The surface our binder covers is a largely hydrophobic helix, flanked by a loop and a few basic side chains, on a DUF1353 domain-containing protein from Gammaproteobacteria.

Here is the target: MFRITFKKGYKYQLEKACLIHTPILPSHPIDTYYIQLQTNGDLILARGYAWDGASGAPDVPSFMRASLVHDALYQLMRNDYLDREIHRKPADRLMRRMCLEDGMNPLLAAVAYGFVRALGEPHTRGLSRKELLFAP

And here is our starting design, a helical minibinder of 69 residues: MKEILKKLGKDSKEGMIKFLKLVVEFQKKQDPEHFEAGKKAAEKMQENVKSMTRKQLEAFRQLFLEALQ

Modelled complex:
């Protein structure tokens, strides 16, 4: 056996593509392998998109949709497709809003928001990529 | 709730960790079907708070208080 195969870093994977309407409006359409974000804020995630759920909050049903969207937007920022200085705070606010929409306890939603606001910025940076110097 | 959090914030990371554990225990009682997710979340929350600088901890506390209003 030449390699070990195991699920590292990803707890969840999309079984079907989905479209989620967001208020995150890039100046140009973003089109990557698993993630498309249109200028009107429509986020399209391909089948097979994988993510780890939440850091610092339970992986309960009321968090799964919010954590998916937040992970996708952070990936776009980390890979320099989306300007983190413009969009990180709106993405974090969207996560909290979606948690509340999906029935999460408001106290827990506030905790999750506080954590991403206080600790999330480094996760929008790629070690092997230059930071976006010009957002639109 | 704000008054309790204000006192815990003055007492350091340990006070904040105690408060967050109470939040998770409340969530676990409301959703016992997801007990293991709650346990893992409490552990991760503790690690996150322990890794914070003083500035990060104060920012977290303030953002949490604002989100509750």
């Amino acid at each position: 056996m030449f390699r070990i195969t195991f699920k590292k870093g990803y707890k969840y994977q999309l079984e079907k593509a989905c479209l989620i309407h967001t208020p995150i409006l890039p100046s140009h359409p973003i089109d990557t392998y698993y993630i498309q974000l249109q200028t009107n804020g429509d986020l399209i995630l391909a089948r097979g998109y994988a993510w780890d759920g939440a850091s610092g909050a339970p992986d309960v049903p009321s968090f799964m949709r919010a954590s998916l969207v937040h992970d996708a937007l952070y990936q776009l920022m980390r890979n320099d497709y989306l300007d983190r200085e413009i969009h990180r705070k709106p993405a974090d606010r969207l996560m909290r809003r979606m948690c509340l929409e999906d029935g999460m306890n408001p106290l827990l939603a506030a905790v999750a928001y506080g954590f991403v606001r206080a600790l999330g910025e480094p996760h929008t940076r790629g070690l092997s990529r230059k930071e976006l110097l010009f957002a639109p | 709730m704000k008054e309790i959090l204000k006192k815990l914030g003055k007492d350091s990371k340990e006070g904040m960790i105690k408060f967050l554990k109470l939040v998770v225990e409340f969530q676990k009682k409301q959703d016992p079907e997801h007990f293991e997710a709650g346990k893992k979340a409490a552990e991760k929350m503790q690690e996150n708070v322990k890794s914070m600088t003083r500035k990060q901890l104060e920012a977290f506390r303030q953002l949490f208080l604002e989100a509750l209003q």

All the structures and binding effects are computed, and only experiments could confirm them. We compare each mutant with the parent sequence, meaning the best design so far.

## Mutant 1: M45Y

We begin in the binder's third helix, where M45 rests against target G56, V111 and F115. M45Y comes out level in the prediction, so we keep methionine. Tyrosine hydrogen-bonds to the target's G56 backbone and reaches further across the surface, but contacts lost along the binder's second helix may offset that.

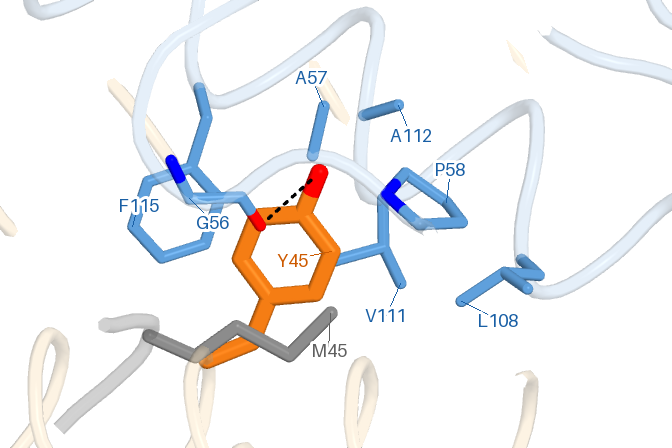
M45Y beside target G56, V111 and F115, with the old side chain gray, the new one orange and target residues blue. Only one of the repeated predictions is pictured each time, with dashes for its possible hydrogen bonds; the description keeps to bonds found in a majority of the models.

## Mutant 2: N48I

N48I replaces a polar side chain lying against target F115 and L119. In the prediction it falls behind, and asparagine stays. There is no reliable placement of the binder to explain why, but hydrophobic neighbours evidently don't guarantee that a hydrophobic replacement helps.

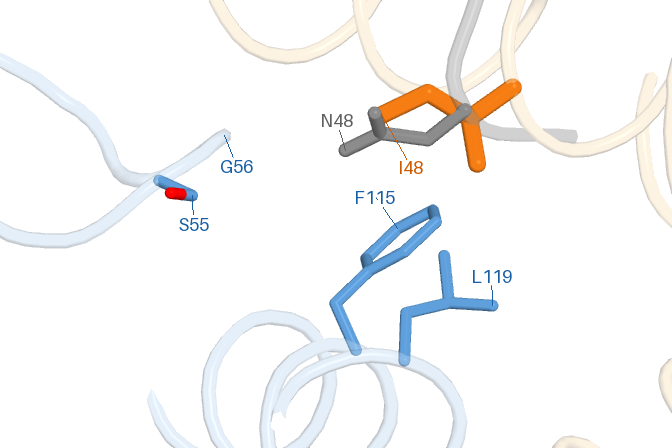
N48I with target F115 and L119.

## Mutant 3: F60V

In the binder's fourth helix, F60 covers target G114 and F115, and F60V shrinks it. The prediction is roughly a tie, so the parent sequence stands. Valine only grazes target G114 and A118; new contacts elsewhere may compensate.

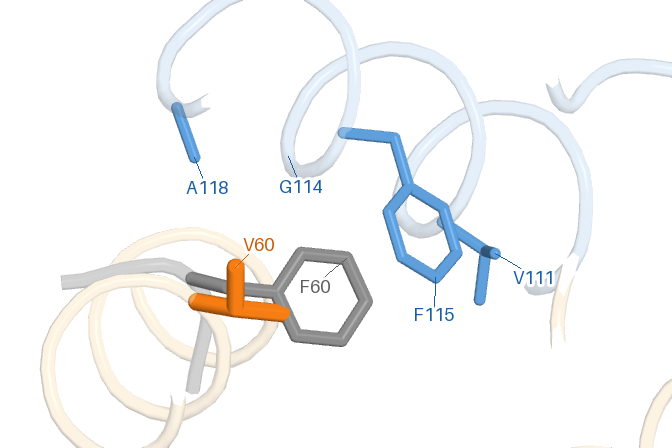
F60V near target G114, F115 and A118.

## Mutant 4: L63S

Binder L63 leans on target R117. With L63S, the mutant comes out ahead in the prediction and becomes the parent sequence. Serine touches both Y113 and R117 of the target, and a small polar group plausibly suits this charged edge better than leucine does.

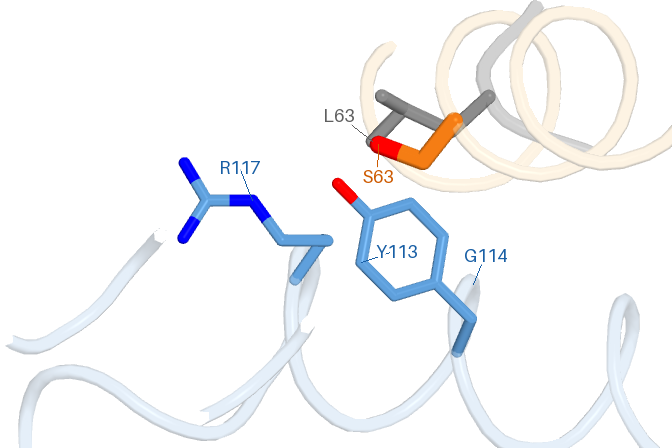
L63S beside target Y113 and R117.

## Mutant 5: Q30S, M52L, Q56F

Now take three mutations together. Q30S shortens a hydrogen-bond partner of target N105, M52L changes a loop residue on target F115 and L119, and Q56F alters another neighbour of L119. This mutant lands far behind in the prediction and is dropped. With no dependable bound structure, we can't give a cause or blame any one mutation.

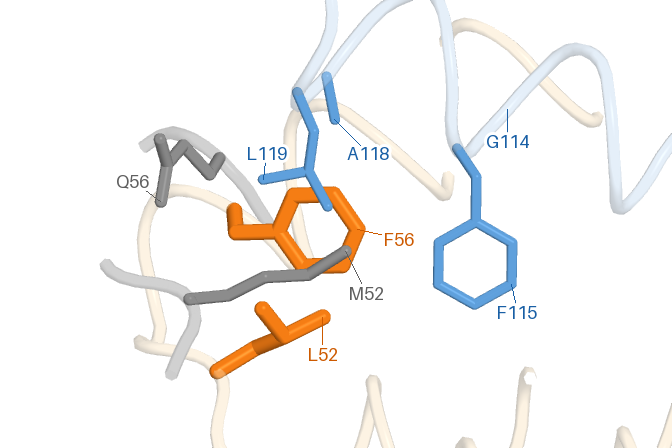
M52L and Q56F near target F115 and L119.

## Mutant 6: A42L

Binder A42 has no consistent contact with the target, and A42L gives it more reach. The two designs finish about even in the prediction, so alanine remains. Leucine meets target L108, but binder Q27 loses that same residue, which looks like a trade.

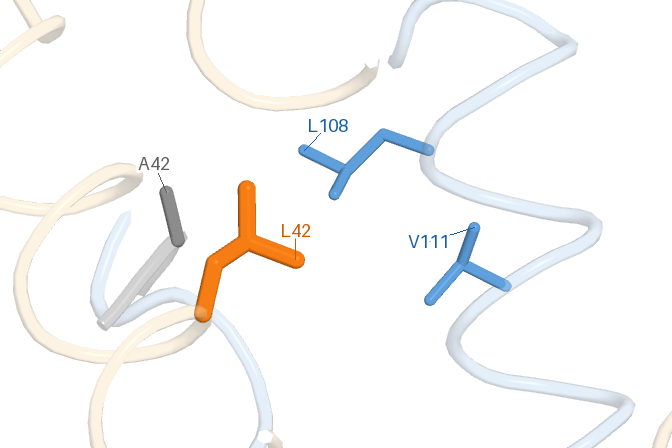
A42L with target L108 and V111.

## Mutant 7: F60L, F64H, A67I

F60L, F64H and A67I all change the fourth helix. Binder F60 touches target V111, G114 and F115; F64 touches target L107, A110 and V111; and A67 touches target R96, A110 and Y113. The combination comes out behind in the prediction, and we leave it.

Leucine retains only target G114, histidine hydrogen-bonds to the target's A110 backbone but leaves L107 and V111, and isoleucine loses the backbone hydrogen bond to target R96. Any of these losses could contribute.

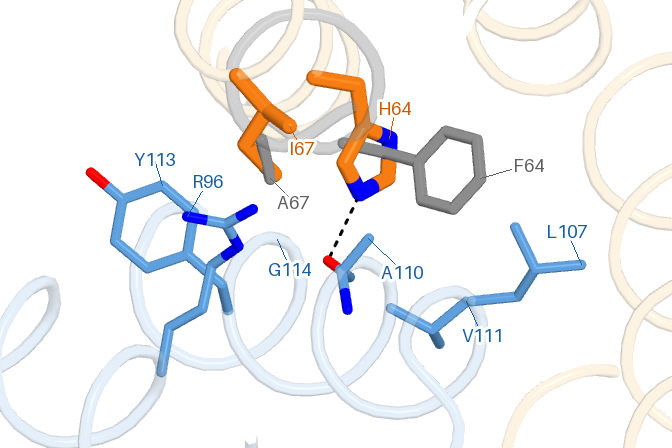
A67I and F64H near target R96, A110 and Y113.

## Mutant 8: F64I

F64I alone removes the ring that sits on target L107, A110 and V111. It moves ahead in the prediction, and we carry it forward with L63S. Isoleucine touches only A110 and V111, so a compact hydrophobic fit may count for more here than broad coverage.

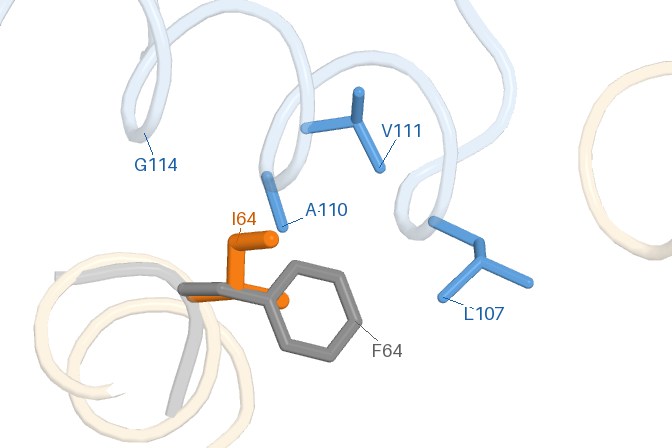
F64I beside target L107, A110 and V111.

## Mutant 9: V49K, E66I, L68F

Binder V49 touches target F115, E66 forms salt bridges with target K89 and R93, and L68 lies on target L107 and A110. Together, V49K, E66I and L68F come out far behind in the prediction, and none is kept. No convincing complex emerges, so a buried charge, lost salt bridges and crowding are only possible explanations.

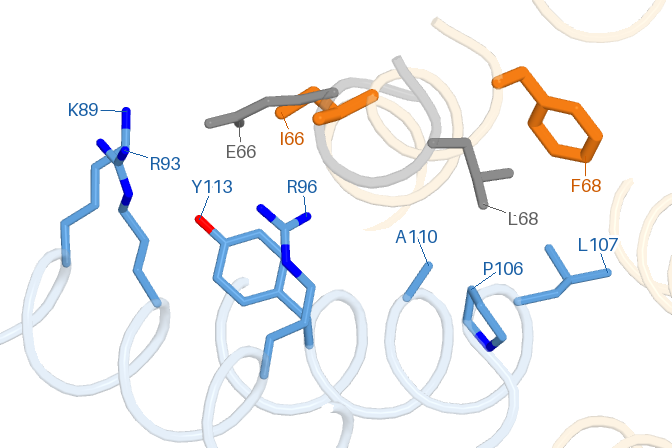
L68F and E66I with target K89, R93, L107 and A110.

## Mutant 10: I64Q

I64Q puts an amide where isoleucine meets target A110 and V111. The prediction places it far behind, so isoleucine stays. Glutamine hydrogen-bonds to the target's A110 backbone but loses V111, as histidine did. That bond probably can't repay the cost of putting a polar group on a hydrophobic patch.

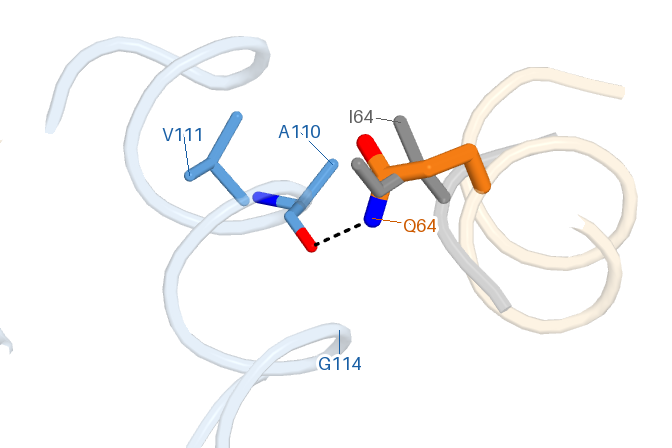
I64Q beside target A110 and V111.

## Mutant 11: E66D

E66D shortens the acid that pairs with target K89 and R93. It comes out level in the prediction, and we retain glutamate. Aspartate makes no lasting target contact, suggesting that these salt bridges add little, as is common when water competes for the charges.

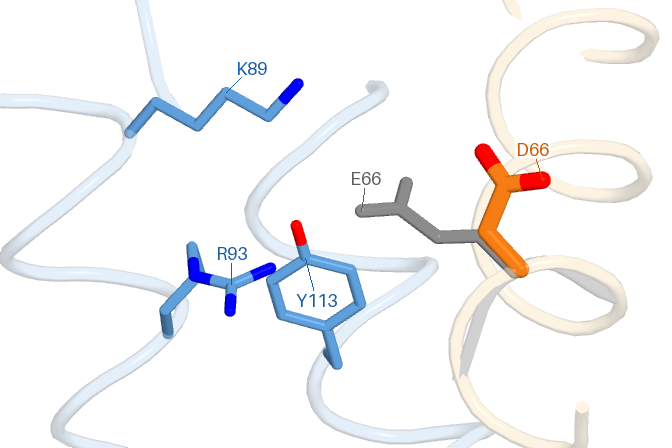
E66D near target K89 and R93.

## Mutant 12: M45A

We return to binder M45, on target G56, V111 and F115, and trim it with M45A. Neither design leads in the prediction, leaving the parent sequence unchanged. Alanine holds only F115. Since tyrosine also ties, this position seems tolerant of size.

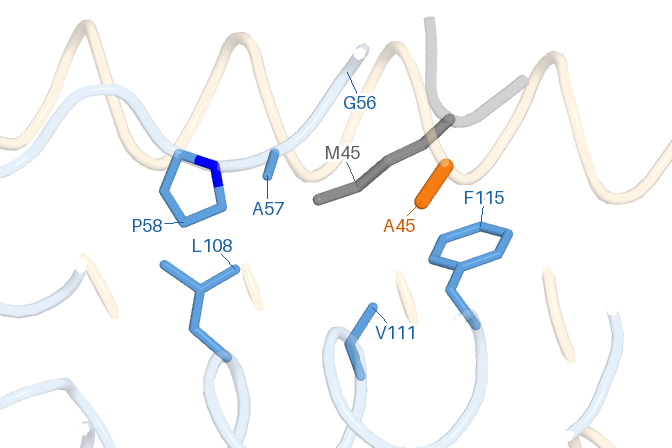
M45A with target G56, V111 and F115.

## Mutant 13: Q30E

In the current parent sequence, binder Q30 just brushes target N105. Q30E adds a charge and draws even in the prediction, so it isn't adopted. Glutamate makes a hydrogen bond to N105, perhaps merely replacing one with water.

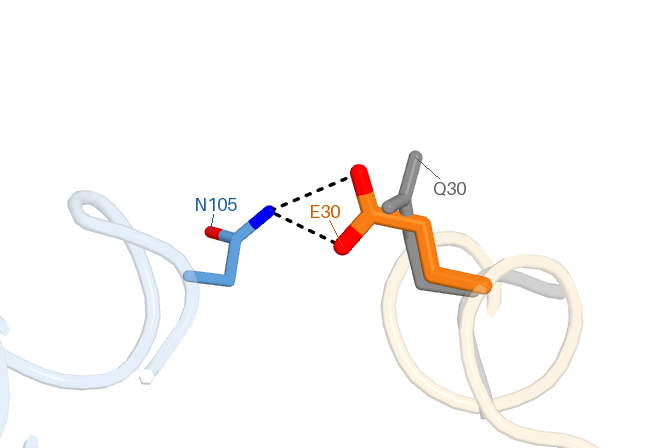
Q30E beside target N105.

## Mutant 14: V23I

In the binder's second helix, V23 nestles among target L107, L108 and V111. V23I adds a single carbon and comes out behind in the prediction, so we keep valine. Isoleucine holds both leucines but loses V111, which may mean that the space is too tight for it.

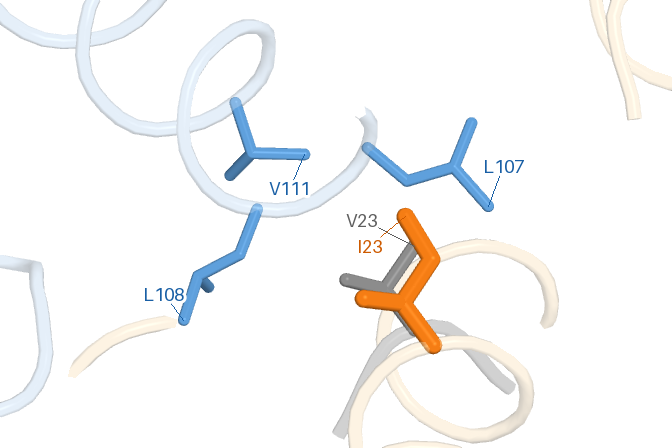
V23I among target L107, L108 and V111.

## Mutant 15: F60H

F60H puts a smaller, more polar ring where phenylalanine covers target G114 and F115. The mutant ends up behind in the prediction and is set aside. Histidine keeps both contacts and adds target A118, so the contacts don't explain this. Given valine's earlier tie, polarity is a likelier cause than size.

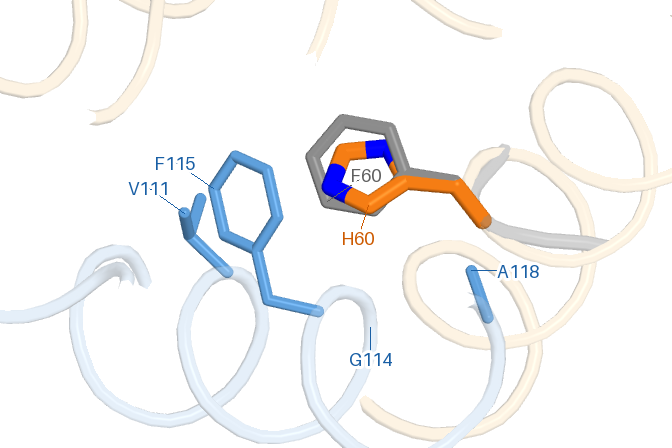
F60H near target G114, F115 and A118.

## Mutant 16: S63D

Binder S63 sits by target Y113 and R117, and S63D makes it acidic. The prediction shows no clear difference, and serine stays. Aspartate touches the same pair without forming a salt bridge, consistent with a site that welcomes small polar residues but needs no charge.

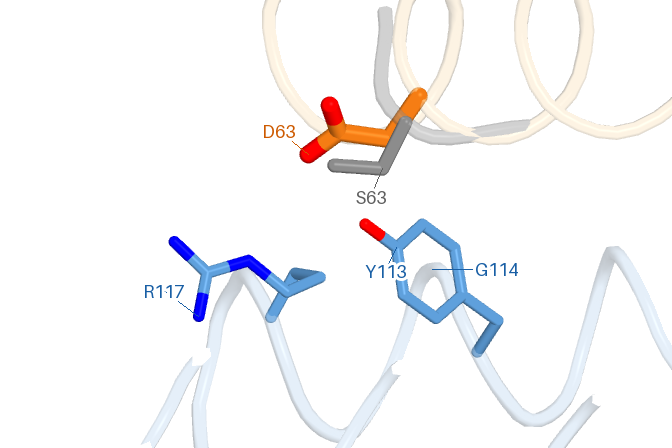
S63D beside target Y113 and R117.

## Mutant 17: L20F, F60Y, A67V

L20F, F60Y and A67V each enlarge a side chain. Binder L20 touches target V111, F60 covers target G114 and F115, and A67 meets target R96 and A110. The trio comes out ahead in the prediction and is carried forward.

Phenylalanine stays on target V111, tyrosine adds target A118, and valine adds target Y113 while preserving the backbone hydrogen bond to R96. Fuller packing may be the reason, though we can't credit any single mutation.

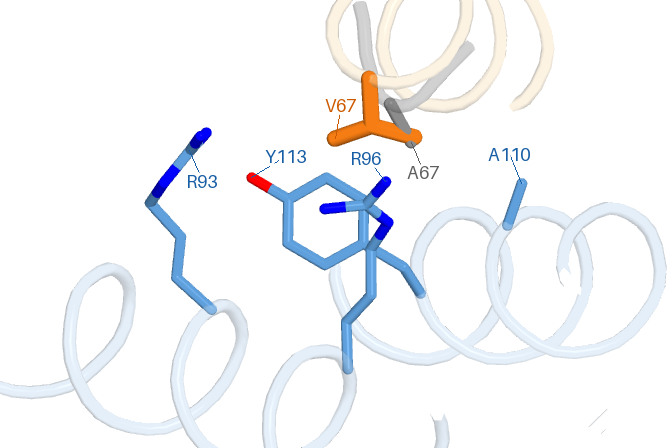
A67V with target R96, A110 and Y113.

## What this target wants

Our best design carries L20F, F60Y, L63S, F64I and A67V, and it comes out far ahead of the start in the prediction.

Here is its sequence: MKEILKKLGKDSKEGMIKFFKLVVEFQKKQDPEHFEAGKKAAEKMQENVKSMTRKQLEAYRQSILEVLQ

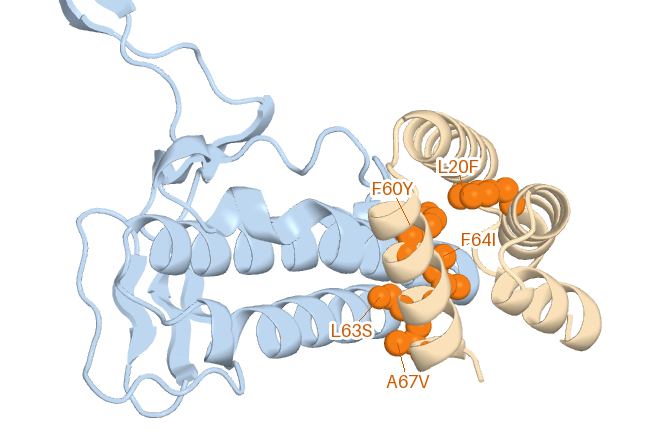
The final complex, with the target pale blue, the binder pale orange and side chains that differ from the start as orange spheres.

The predictions favor a well-fitted hydrophobic face against the target helix from L107 to L119. On the binder, that means valine at 23 and isoleucine at 64, with aromatics at 20 and 60 and valine at 67 supported as a group. Beside target Y113 and R117, they favor a small polar residue at binder position 63, and by target F115 they prefer asparagine to isoleucine at 48. Binder position 45 accepts very different sizes, while 30 and 66 tolerate close substitutes.

They argue against a polar side chain at binder position 64, histidine at 60 and extra bulk at 23. And an added hydrogen bond or contact, by itself, is no assurance of stronger predicted binding.